# Reshaping a minibinder against a GrpB domain

Our target was a GrpB domain from Bacteroidota, a predicted nucleotidyltransferase of the UPF0157 family, with this sequence: MLILPYSPEWPSQFLLIGELLTTALGPAHLRIEHIGSTAVPGLAAKPIIDIDIVYAQDASLQAIIEALNSLGYFHNGDQGIPGREVFKRRKPSAGHPVLDQIQHHLYACPEGNPELRRHLLFRDYLRTNEEAREEYAQLKSSIATAAAQDRKQYAKLKEEGAREFVERVLAVAE

Our starting point was this 66-residue minibinder: MKVSEAFDIFFELQDKYFPDSDIDVDDIDIEDIEDIAYYVSKELGEEKGEAVFLLMKDNHLPFPNY

Predicted starting complex, target first:
Amino acid sequence: MLILPYSPEWPSQFLLIGELLTTALGPAHLRIEHIGSTAVPGLAAKPIIDIDIVYAQDASLQAIIEALNSLGYFHNGDQGIPGREVFKRRKPSAGHPVLDQIQHHLYACPEGNPELRRHLLFRDYLRTNEEAREEYAQLKSSIATAAAQDRKQYAKLKEEGAREFVERVLAVAE
Amino acid sequence: MKVSEAFDIFFELQDKYFPDSDIDVDDIDIEDIEDIAYYVSKELGEEKGEAVFLLMKDNHLPFPNY
């Protein structure tokens, strides 16, 4: 099943990764945010932990890149979304007992970044709006059924079918 | 071109030209999209290659965060 019921393990998995990131990056001028559907209690989701590293404008992105390289990530650029820098696990896997065992997406964004703002608004709105949360869960479940649980078909149908919902939430949350 | 059509063309050409790829759909990046769009342009024309590139870039890359 592509969409799993909400798991209370997801916050714990986020914290495990977050501790490693904080240790490698140092505590100054940074915060680590759990984003996406796994950051919303009660929301069914794909079991992938989405993470934003938020850095102060006076912090060095290059220093973040170097610290993450030491943990086995590589910097994959902003991927066309200005300021939202993407980091991926280097392949082949080194077999890290946390970072290569817990599925996650890792990003770094400076404070004030517009995409970071969208991530946090979406998460925060769904955390406090049960009706919206249930609507999104049912939408994703319907899409997964229509895709016959195929990952490529799910991605295609989600982009078609969920975009309006996401934009509506962001418009209301602003 | 509709977003669904762009995804269909993208995955068809990905399977054709990169059949041994094990890239997770969530890990497709802009360079992967560029590579596939090149073959779309060669097989289906530059207009369709550009459309597939732009639609995949704009619709796929940001959306996994939601």
């Amino acid at each position: 099943m592509l969409i799993l019921p909400y798991s209370p393990e997801w916050p714990s998995q986020f914290l495990l990764i977050g501790e490693l990131l904080t240790t490698a990056l140092g505590p100054a001028h940074l915060r680590i945010e759990h984003i996406g559907s796994t950051a919303v209690p009660g929301l069914a989701a794909k079991p992938i932990i989405d993470i934003d590293i938020v850095y102060a404008q006076d912090a060095s992105l290059q220093a973040i890149i170097e610290a993450l390289n030491s943990l086995g990530y590589f910097h994959n650029g902003d991927q066309g979304i200005p300021g939202r820098e993407v980091f991926k696990r280097r392949k082949p896997s080194a077999g890290h007992p946390v970072l290569d065992q817990i599925q996650h997406h890792l990003y770094a964004c400076p404070e004030g970044n517009p995409e970071l703002r969208r991530h946090l608004l979406f998460r925060d709105y769904l955390r406090t709006n049960e009706e919206a949360r249930e609507e999104y869960a049912q939408l994703k479940s319907s899409i997964a059924t229509a895709a016959a649980q195929d990952r490529k078909q799910y991605a295609k149908l989600k982009e078609e079918g969920a975009r309006e919902f996401v934009e509506r939430v962001l418009a209301v949350a602003e | 071109m509709k977003v669904s059509e762009a995804f269909d063309i993208f995955f068809e050409l990905q399977d054709k030209y990169f059949p041994d790829s094990d890239i997770d759909v969530d890990d497709i990046d802009i360079e992967d999209i560029e590579d596939i769009a090149y073959y779309v342009s060669k097989e289906l024309g530059e207009e369709k290659g550009e459309a597939v590139f732009l639609l995949m870039k704009d619709n796929h890359l940001p959306f996994p965060n939601y």

The site included a charged, helical stretch of the target from Arg151 to Val166, a neighboring patch around Arg118, His119 and Phe122, and nearby loops and strands. Everything said here about structures and binding was computed rather than measured. Each design was built on the best so far, the working design, and compared with it.

## 1. Phe11 to Glu and His60 to Tyr

We began with Phe11, which lay against target Lys152, and His60, which grazed target Glu159. When binding was modelled, the result was a large loss. Tyr60 reached target Ala155, but Glu11 only brushed Lys152 and its neighbors. Perhaps an aromatic face suited that lysine's hydrocarbon stem better than a charge did.

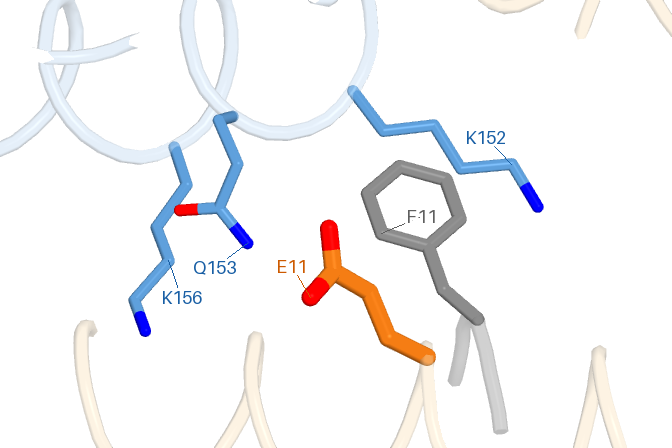
Phe11 to Glu near target Lys152, Gln153 and Lys156, with the old side chain gray, the new one orange and target residues blue. Throughout, dashed lines are the polar contacts of just the one model drawn; the text counts only contacts that most of the models share.

## 2. Asp8 to Tyr and Phe11 to Arg

Asp8 formed a salt bridge with target Lys156, beside Phe11's contact with Lys152. Mutating both was predicted to be highly detrimental. Tyr8 made no lasting contact, while Arg11 stayed against Lys152. Removing an acid and adding a base probably suited these lysines poorly.

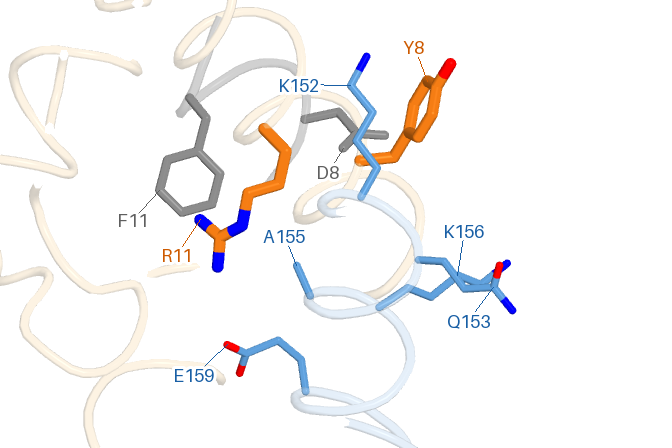
Asp8 to Tyr and Phe11 to Arg, with target Lys152, Lys156 and neighbors.

## 3. Ser4 to Lys and Asp26 to Gly

Ser4 touched target Lys156 and hydrogen-bonded to Glu160, while Asp26 paired with target Lys46 and touched His105. These mutations badly hurt predicted binding. Lys4 reached Glu160 without the hydrogen bonds, and Gly26 had no side chain for a salt bridge. Either loss could have been responsible.

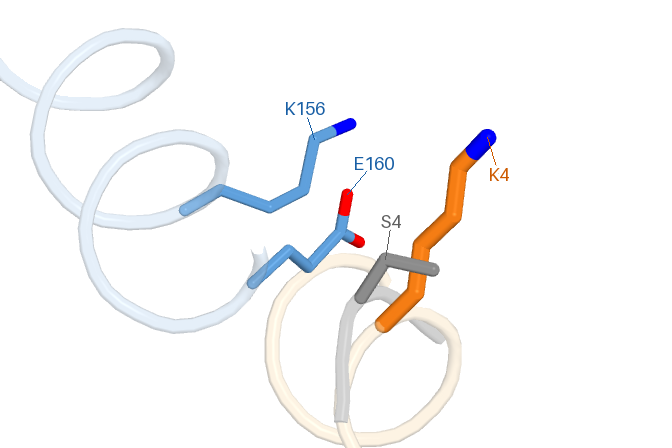
Ser4 to Lys beside target Lys156 and Glu160.

## 4. Val25 to Leu and Asp58 to Glu

Val25 rested on target Arg151 and Ala155, and Asp58 skimmed target Arg163. The computed outlook for lengthening both was negative. Neither replacement held a contact, which suggested that preserving chemistry was not enough when shape changed.

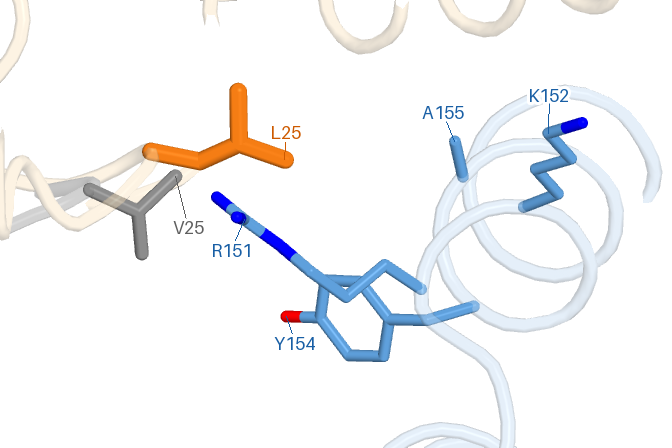
Val25 to Leu near target Arg151, Lys152, Tyr154 and Ala155.

## 5. Gln14 to Trp and Pro64 to Arg

Gln14 hydrogen-bonded to target Lys152, and Pro64 lightly touched target Asp50 and His105. Here modelled binding showed a gain, and this became the working design. Trp14 only grazed Lys152, and Arg64 found no stable partner. Elsewhere, binder Asp8 settled against target Lys156 and binder Glu31 bonded to target Gln79, so the benefit may have been indirect.

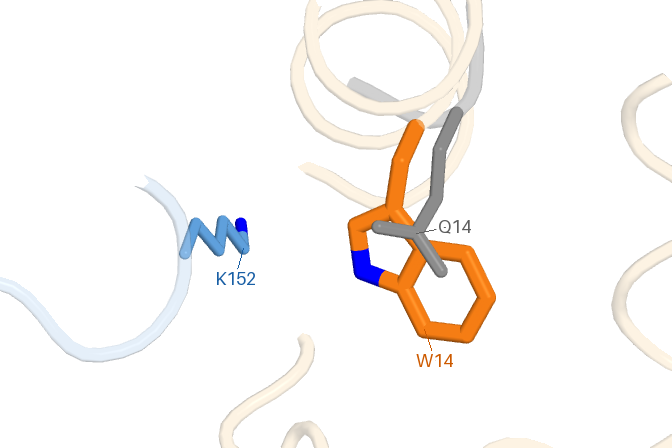
Gln14 to Trp beside target Lys152.

## 6. Asp8 to Glu and Tyr66 to Ala

Asp8 still paired with target Lys156. The terminal Tyr66 hydrogen-bonded to target Glu115 and nestled among Arg118, His119, Phe122 and Val166. This pair of mutations was predicted to be very damaging. Glu8 shifted to Lys152 and lost the salt bridge, while Ala66 retained only Phe122 from that pocket. A methyl group presumably could not replace the ring, though both mutations removed contacts.

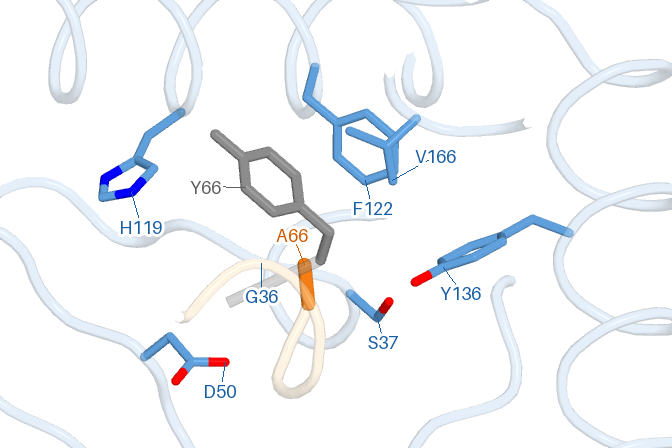
Tyr66 to Ala among target Ser37, His119, Phe122, Val166 and neighbors.

## 7. Asn59 to Gly

Asn59 touched target Glu159 and hydrogen-bonded to Arg163. Removing its side chain helped predicted binding, so the mutation joined the working design. Gly59 bonded to Arg163 through its backbone, while binder His60 gained a bond to target Glu159 and binder Val25 met target Ala155. Glycine's conformational freedom may have let this region seat better.

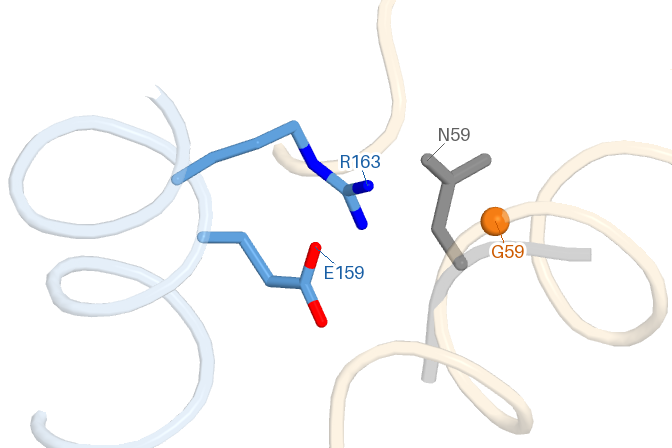
Asn59 to Gly with target Glu159 and Arg163.

## 8. His60 to Arg and Tyr66 to Val

His60 now bonded to target Glu159, and Tyr66's pocket extended to target Leu170. The predicted outlook for this pair was unfavorable. Arg60 turned toward the backbone of target Gln79. Val66 kept Phe122 and the backbone bonds to target Tyr136 and Lys158, but little else. Like alanine, it was probably too small.

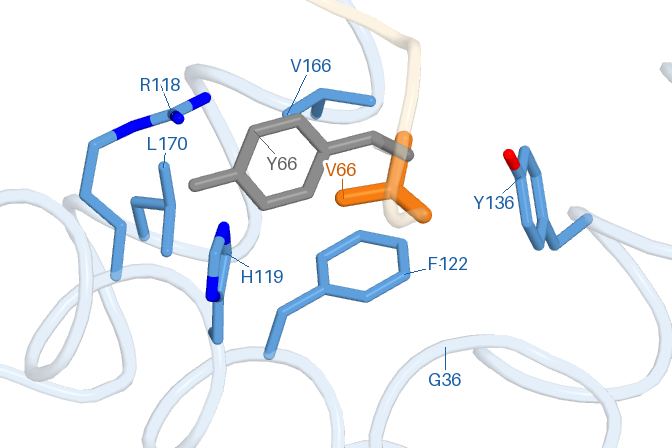
Tyr66 to Val among target Arg118, His119, Phe122, Val166 and neighbors.

## 9. Ser4 to Asp and Asp22 to Ala

Ser4 hydrogen-bonded to target Glu160, and Asp22 formed a salt bridge with target Lys152. Modelled binding fell far below that of the working design. Asp4 put a negative charge close to Glu160, and Ala22 lost touch with the target. Repulsion and the missing bridge were both plausible causes.

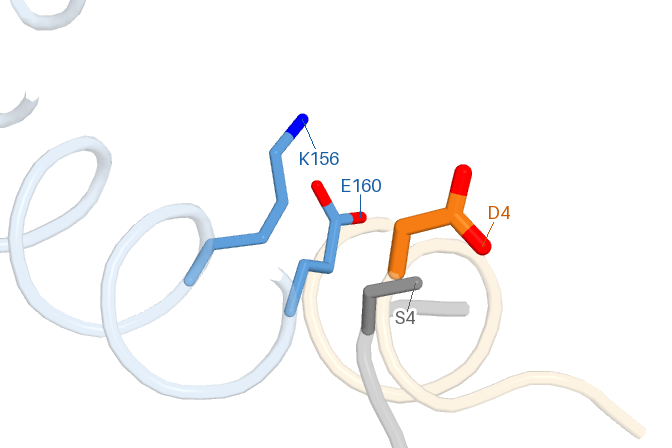
Ser4 to Asp beside target Lys156 and Glu160.

## 10. Val3 to Pro and Asp8 to Tyr

Val3 leaned on target Glu159, near Asp8's bridge to Lys156. These mutations were expected to be detrimental. Pro3 moved to target Glu160, and Tyr8 scarcely reached Lys156. Every replacement of Asp8 had broken the bridge, hinting that it mattered, although each came with a second mutation.

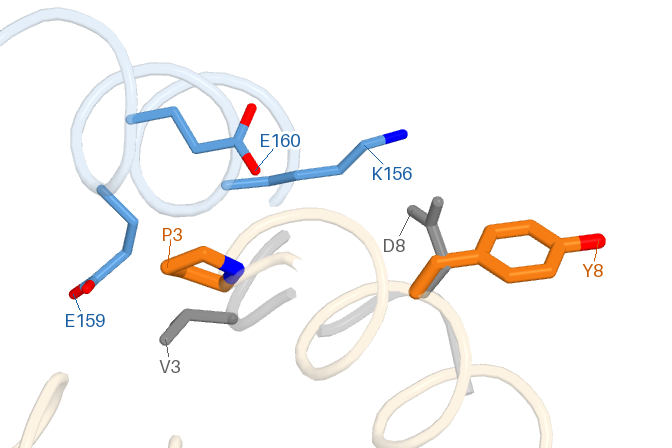
Val3 to Pro and Asp8 to Tyr, with target Lys156, Glu159 and Glu160.

## 11. Phe7 to Trp and Pro62 to Arg

Phe7 lay across target Ala155, Lys156 and Glu159, and Pro62 touched target Ile81. The mutations hurt computed binding. Trp7 lost Glu159, and Arg62 formed a salt bridge with target Glu115 but came close to Arg118. On a surface of mixed charge, repulsion may have offset the new attraction.

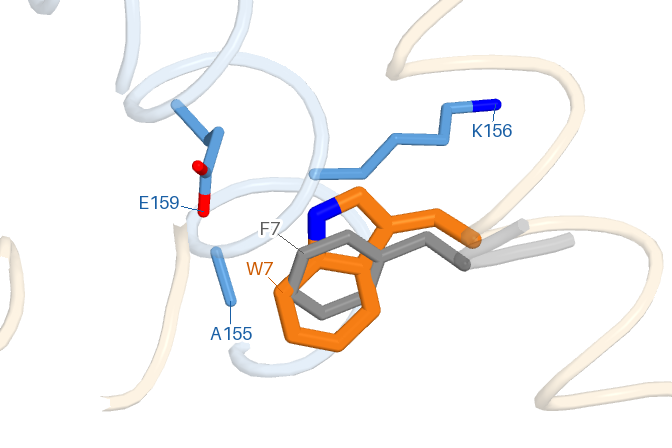
Phe7 to Trp against target Ala155, Lys156 and Glu159.

## 12. Phe63 to His

Phe63 sat in a groove lined by target Lys158, Glu159, Ala162, Arg163 and Val166. The predicted outlook with histidine was negative. His63 held no lasting contact, and the bonds from binder Gly59 and His60 disappeared. Despite its charged residues, the groove apparently wanted a hydrophobic ring against their hydrocarbon stems.

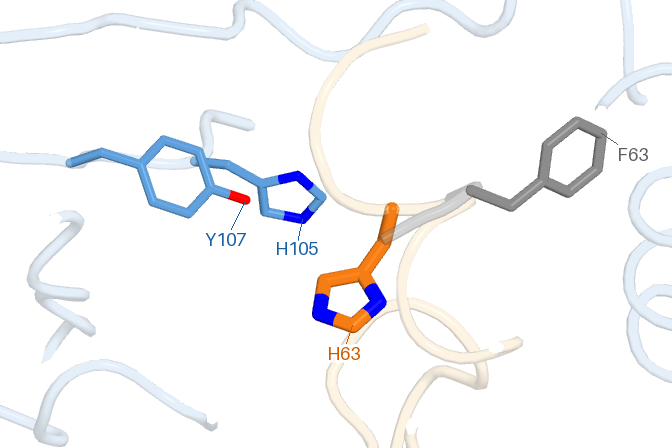
Phe63 to His, with the old binder laid onto the new pose, near target His105 and Tyr107.

## 13. Phe63 to Val

Next, valine replaced the same groove-filling phenylalanine. The modelled result was a large loss in binding. Val63 touched target Lys158, Glu159 and Arg163 but missed Ala162 and Val166. Hydrophobicity alone seemed insufficient without the size to reach those nonpolar residues.

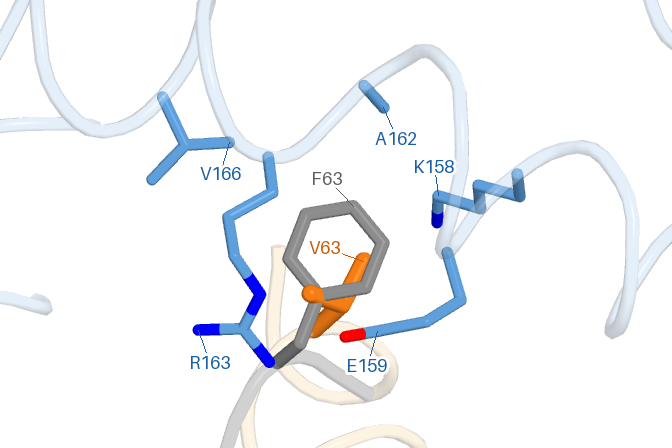
Phe63 to Val among target Lys158, Glu159, Ala162, Arg163 and Val166.

## 14. Leu61 to Tyr and Pro62 to Val

Leu61 brushed target Gln79 and Ile81, and Pro62 rested on Ile81. Changing both was predicted to be strongly detrimental. Tyr61 met Ile81 and bonded to the Gln79 backbone, while Val62 moved into the groove Phe63 had occupied. The segment appeared to have slipped, perhaps for lack of proline's rigidity.

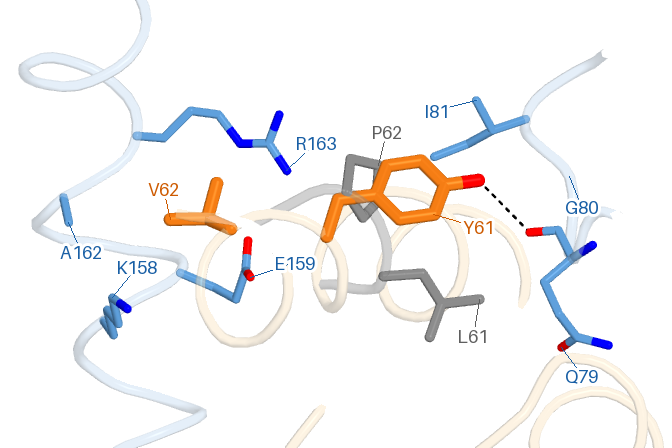
Leu61 to Tyr and Pro62 to Val, with the old binder laid onto the new pose, near target Gln79, Ile81, Ala162 and Arg163.

## 15. Leu61 to Asn and Phe63 to Asn

Leu61 had only glancing contact with the target's Gln79 and Ile81, whereas Phe63 filled the groove. The two asparagines severely hurt predicted binding. Asn61 touched Ile81, but Asn63 lost the groove entirely. As with histidine, a polar side chain seemed unable to hold there.

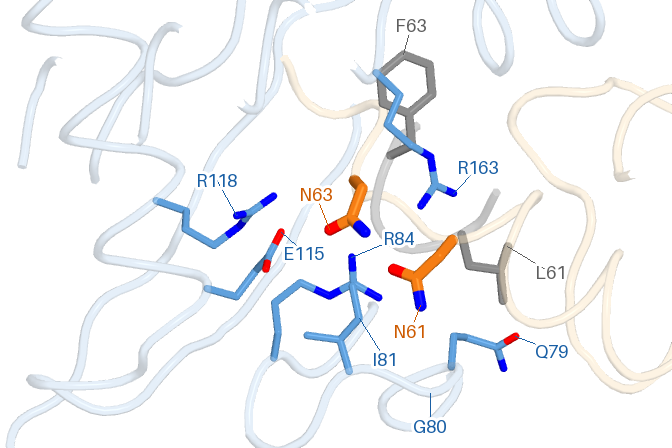
Leu61 to Asn and Phe63 to Asn, with target Gln79, Ile81, Arg163 and neighbors.

## 16. Leu13 to Ala and His60 to Tyr

Leu13 had no regular target partner, and His60 bonded to target Glu159. The computed outlook was positive, and both mutations entered the working design. Ala13 stayed off the target, while Tyr60 covered target Ala155. Binder Trp14 also settled onto target Lys152, and binder Asp24 onto Arg151.

Added nonpolar contact may have helped, though neither mutation was tested alone. Tyr60 had also appeared in the first design, so that loss may have come from Glu11 or from the different background.

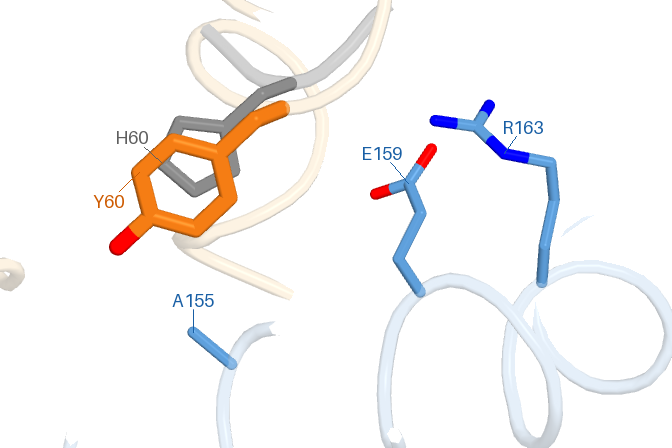
His60 to Tyr near target Ala155, Glu159 and Arg163.

## 17. Phe11 to Val and Phe63 to Tyr

Phe11 still lay on target Lys152, and Phe63 in its groove. Modelled binding showed a large loss against the working design. Val11 kept its contact, but Tyr63 bonded to target Glu167 and left Lys158, Glu159 and Ala162. The hydroxyl may have drawn the ring out of place, though the smaller Val11 could also have contributed.

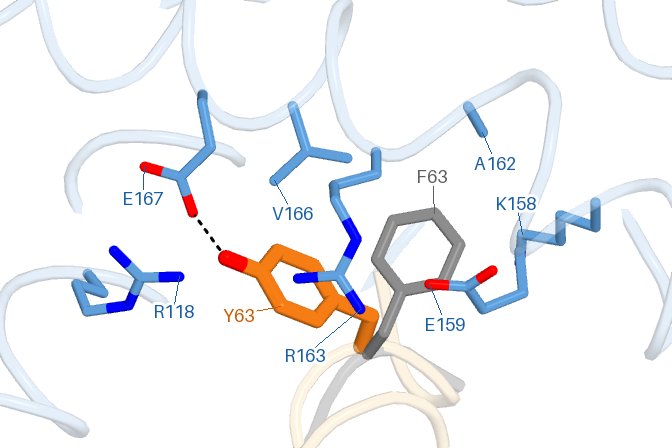
Phe63 to Tyr among target Ala162, Arg163, Val166, Glu167 and neighbors.

## 18. Phe7 to Tyr and Asp29 to Lys

Phe7 spanned target Ala155, Lys156 and Glu159, and Asp29 hydrogen-bonded to target Asn76. These mutations were expected to weaken binding. Tyr7 added a bond to Glu159, but Lys29 only skimmed Asn76, and binder Val25 and Tyr60 both left Ala155. The new bond apparently did not repay those losses.

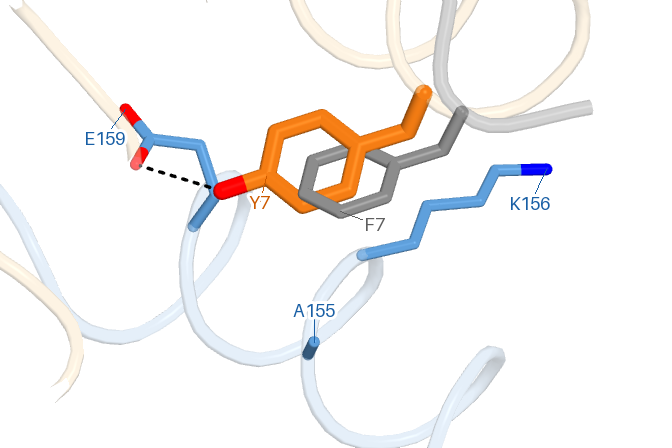
Phe7 to Tyr against target Ala155, Lys156 and Glu159.

## 19. Asp24 to Tyr and Tyr66 to His

Asp24 formed a salt bridge with target Arg151, and Tyr66 filled its pocket, bonding to target Glu115 and Arg118. The pair hurt predicted binding. Tyr24 touched Arg151 without the bridge. His66 kept Phe122, Val166 and the backbone bonds but lost Glu115 and Arg118, probably lacking tyrosine's reach.

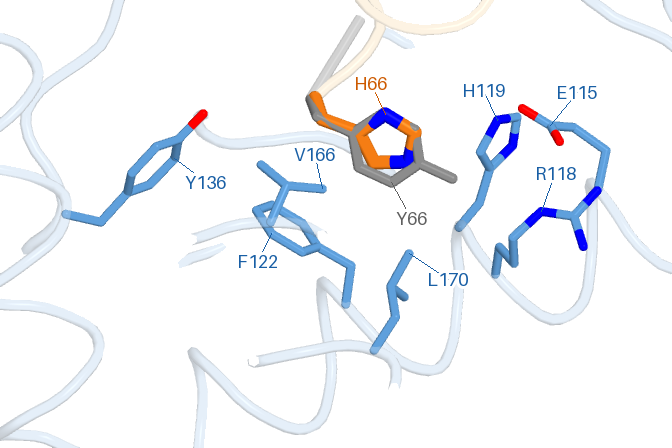
Tyr66 to His among target Glu115, Arg118, Phe122, Val166 and neighbors.

## What the target favored

The best design overall was the sixteenth, with Leu13 to Ala, Gln14 to Trp, Asn59 to Gly, His60 to Tyr and Pro64 to Arg. It was predicted to bind far better than the start, with a confidently modelled interface.

Its sequence was: MKVSEAFDIFFEAWDKYFPDSDIDVDDIDIEDIEDIAYYVSKELGEEKGEAVFLLMKDGYLPFRNY

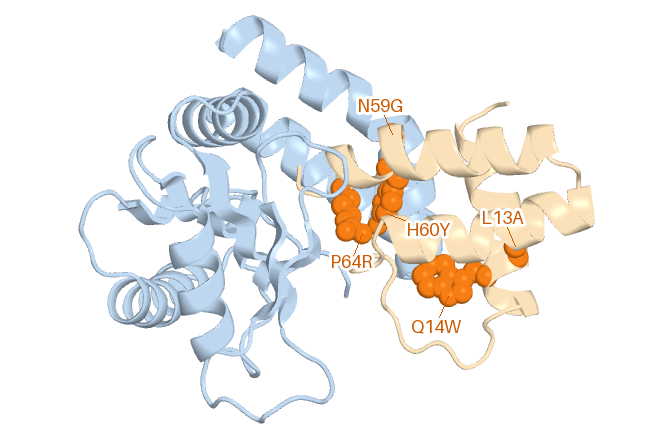
The final complex, with the target pale blue, the binder pale orange and side chains that differ from the start as orange spheres.

The predictions favored two aromatic anchors. Binder position 63 wanted phenylalanine in the groove by target Ala162 and Val166, where single mutations argued against smaller or more polar residues. Position 66 appeared to want tyrosine, with its ring by target Phe122 and its hydroxyl within reach of Glu115 and Arg118, although that evidence came from paired mutations.

Along the target's charged helix, the favored design laid binder Phe7, Phe11, Trp14, Val25 and Tyr60 over Ala155 and the stems of nearby lysines. Binder aspartates 8, 15, 24 and 26 supplied salt bridges to target Lys156, Lys152, Arg151 and Lys46. Glycine was preferred to asparagine at binder position 59, with its backbone meeting target Arg163.

The predictions argued against giving up those salt bridges, placing like charges beside target Glu160 or Arg118, and trading a well-seated hydrophobic side chain for one more hydrogen bond.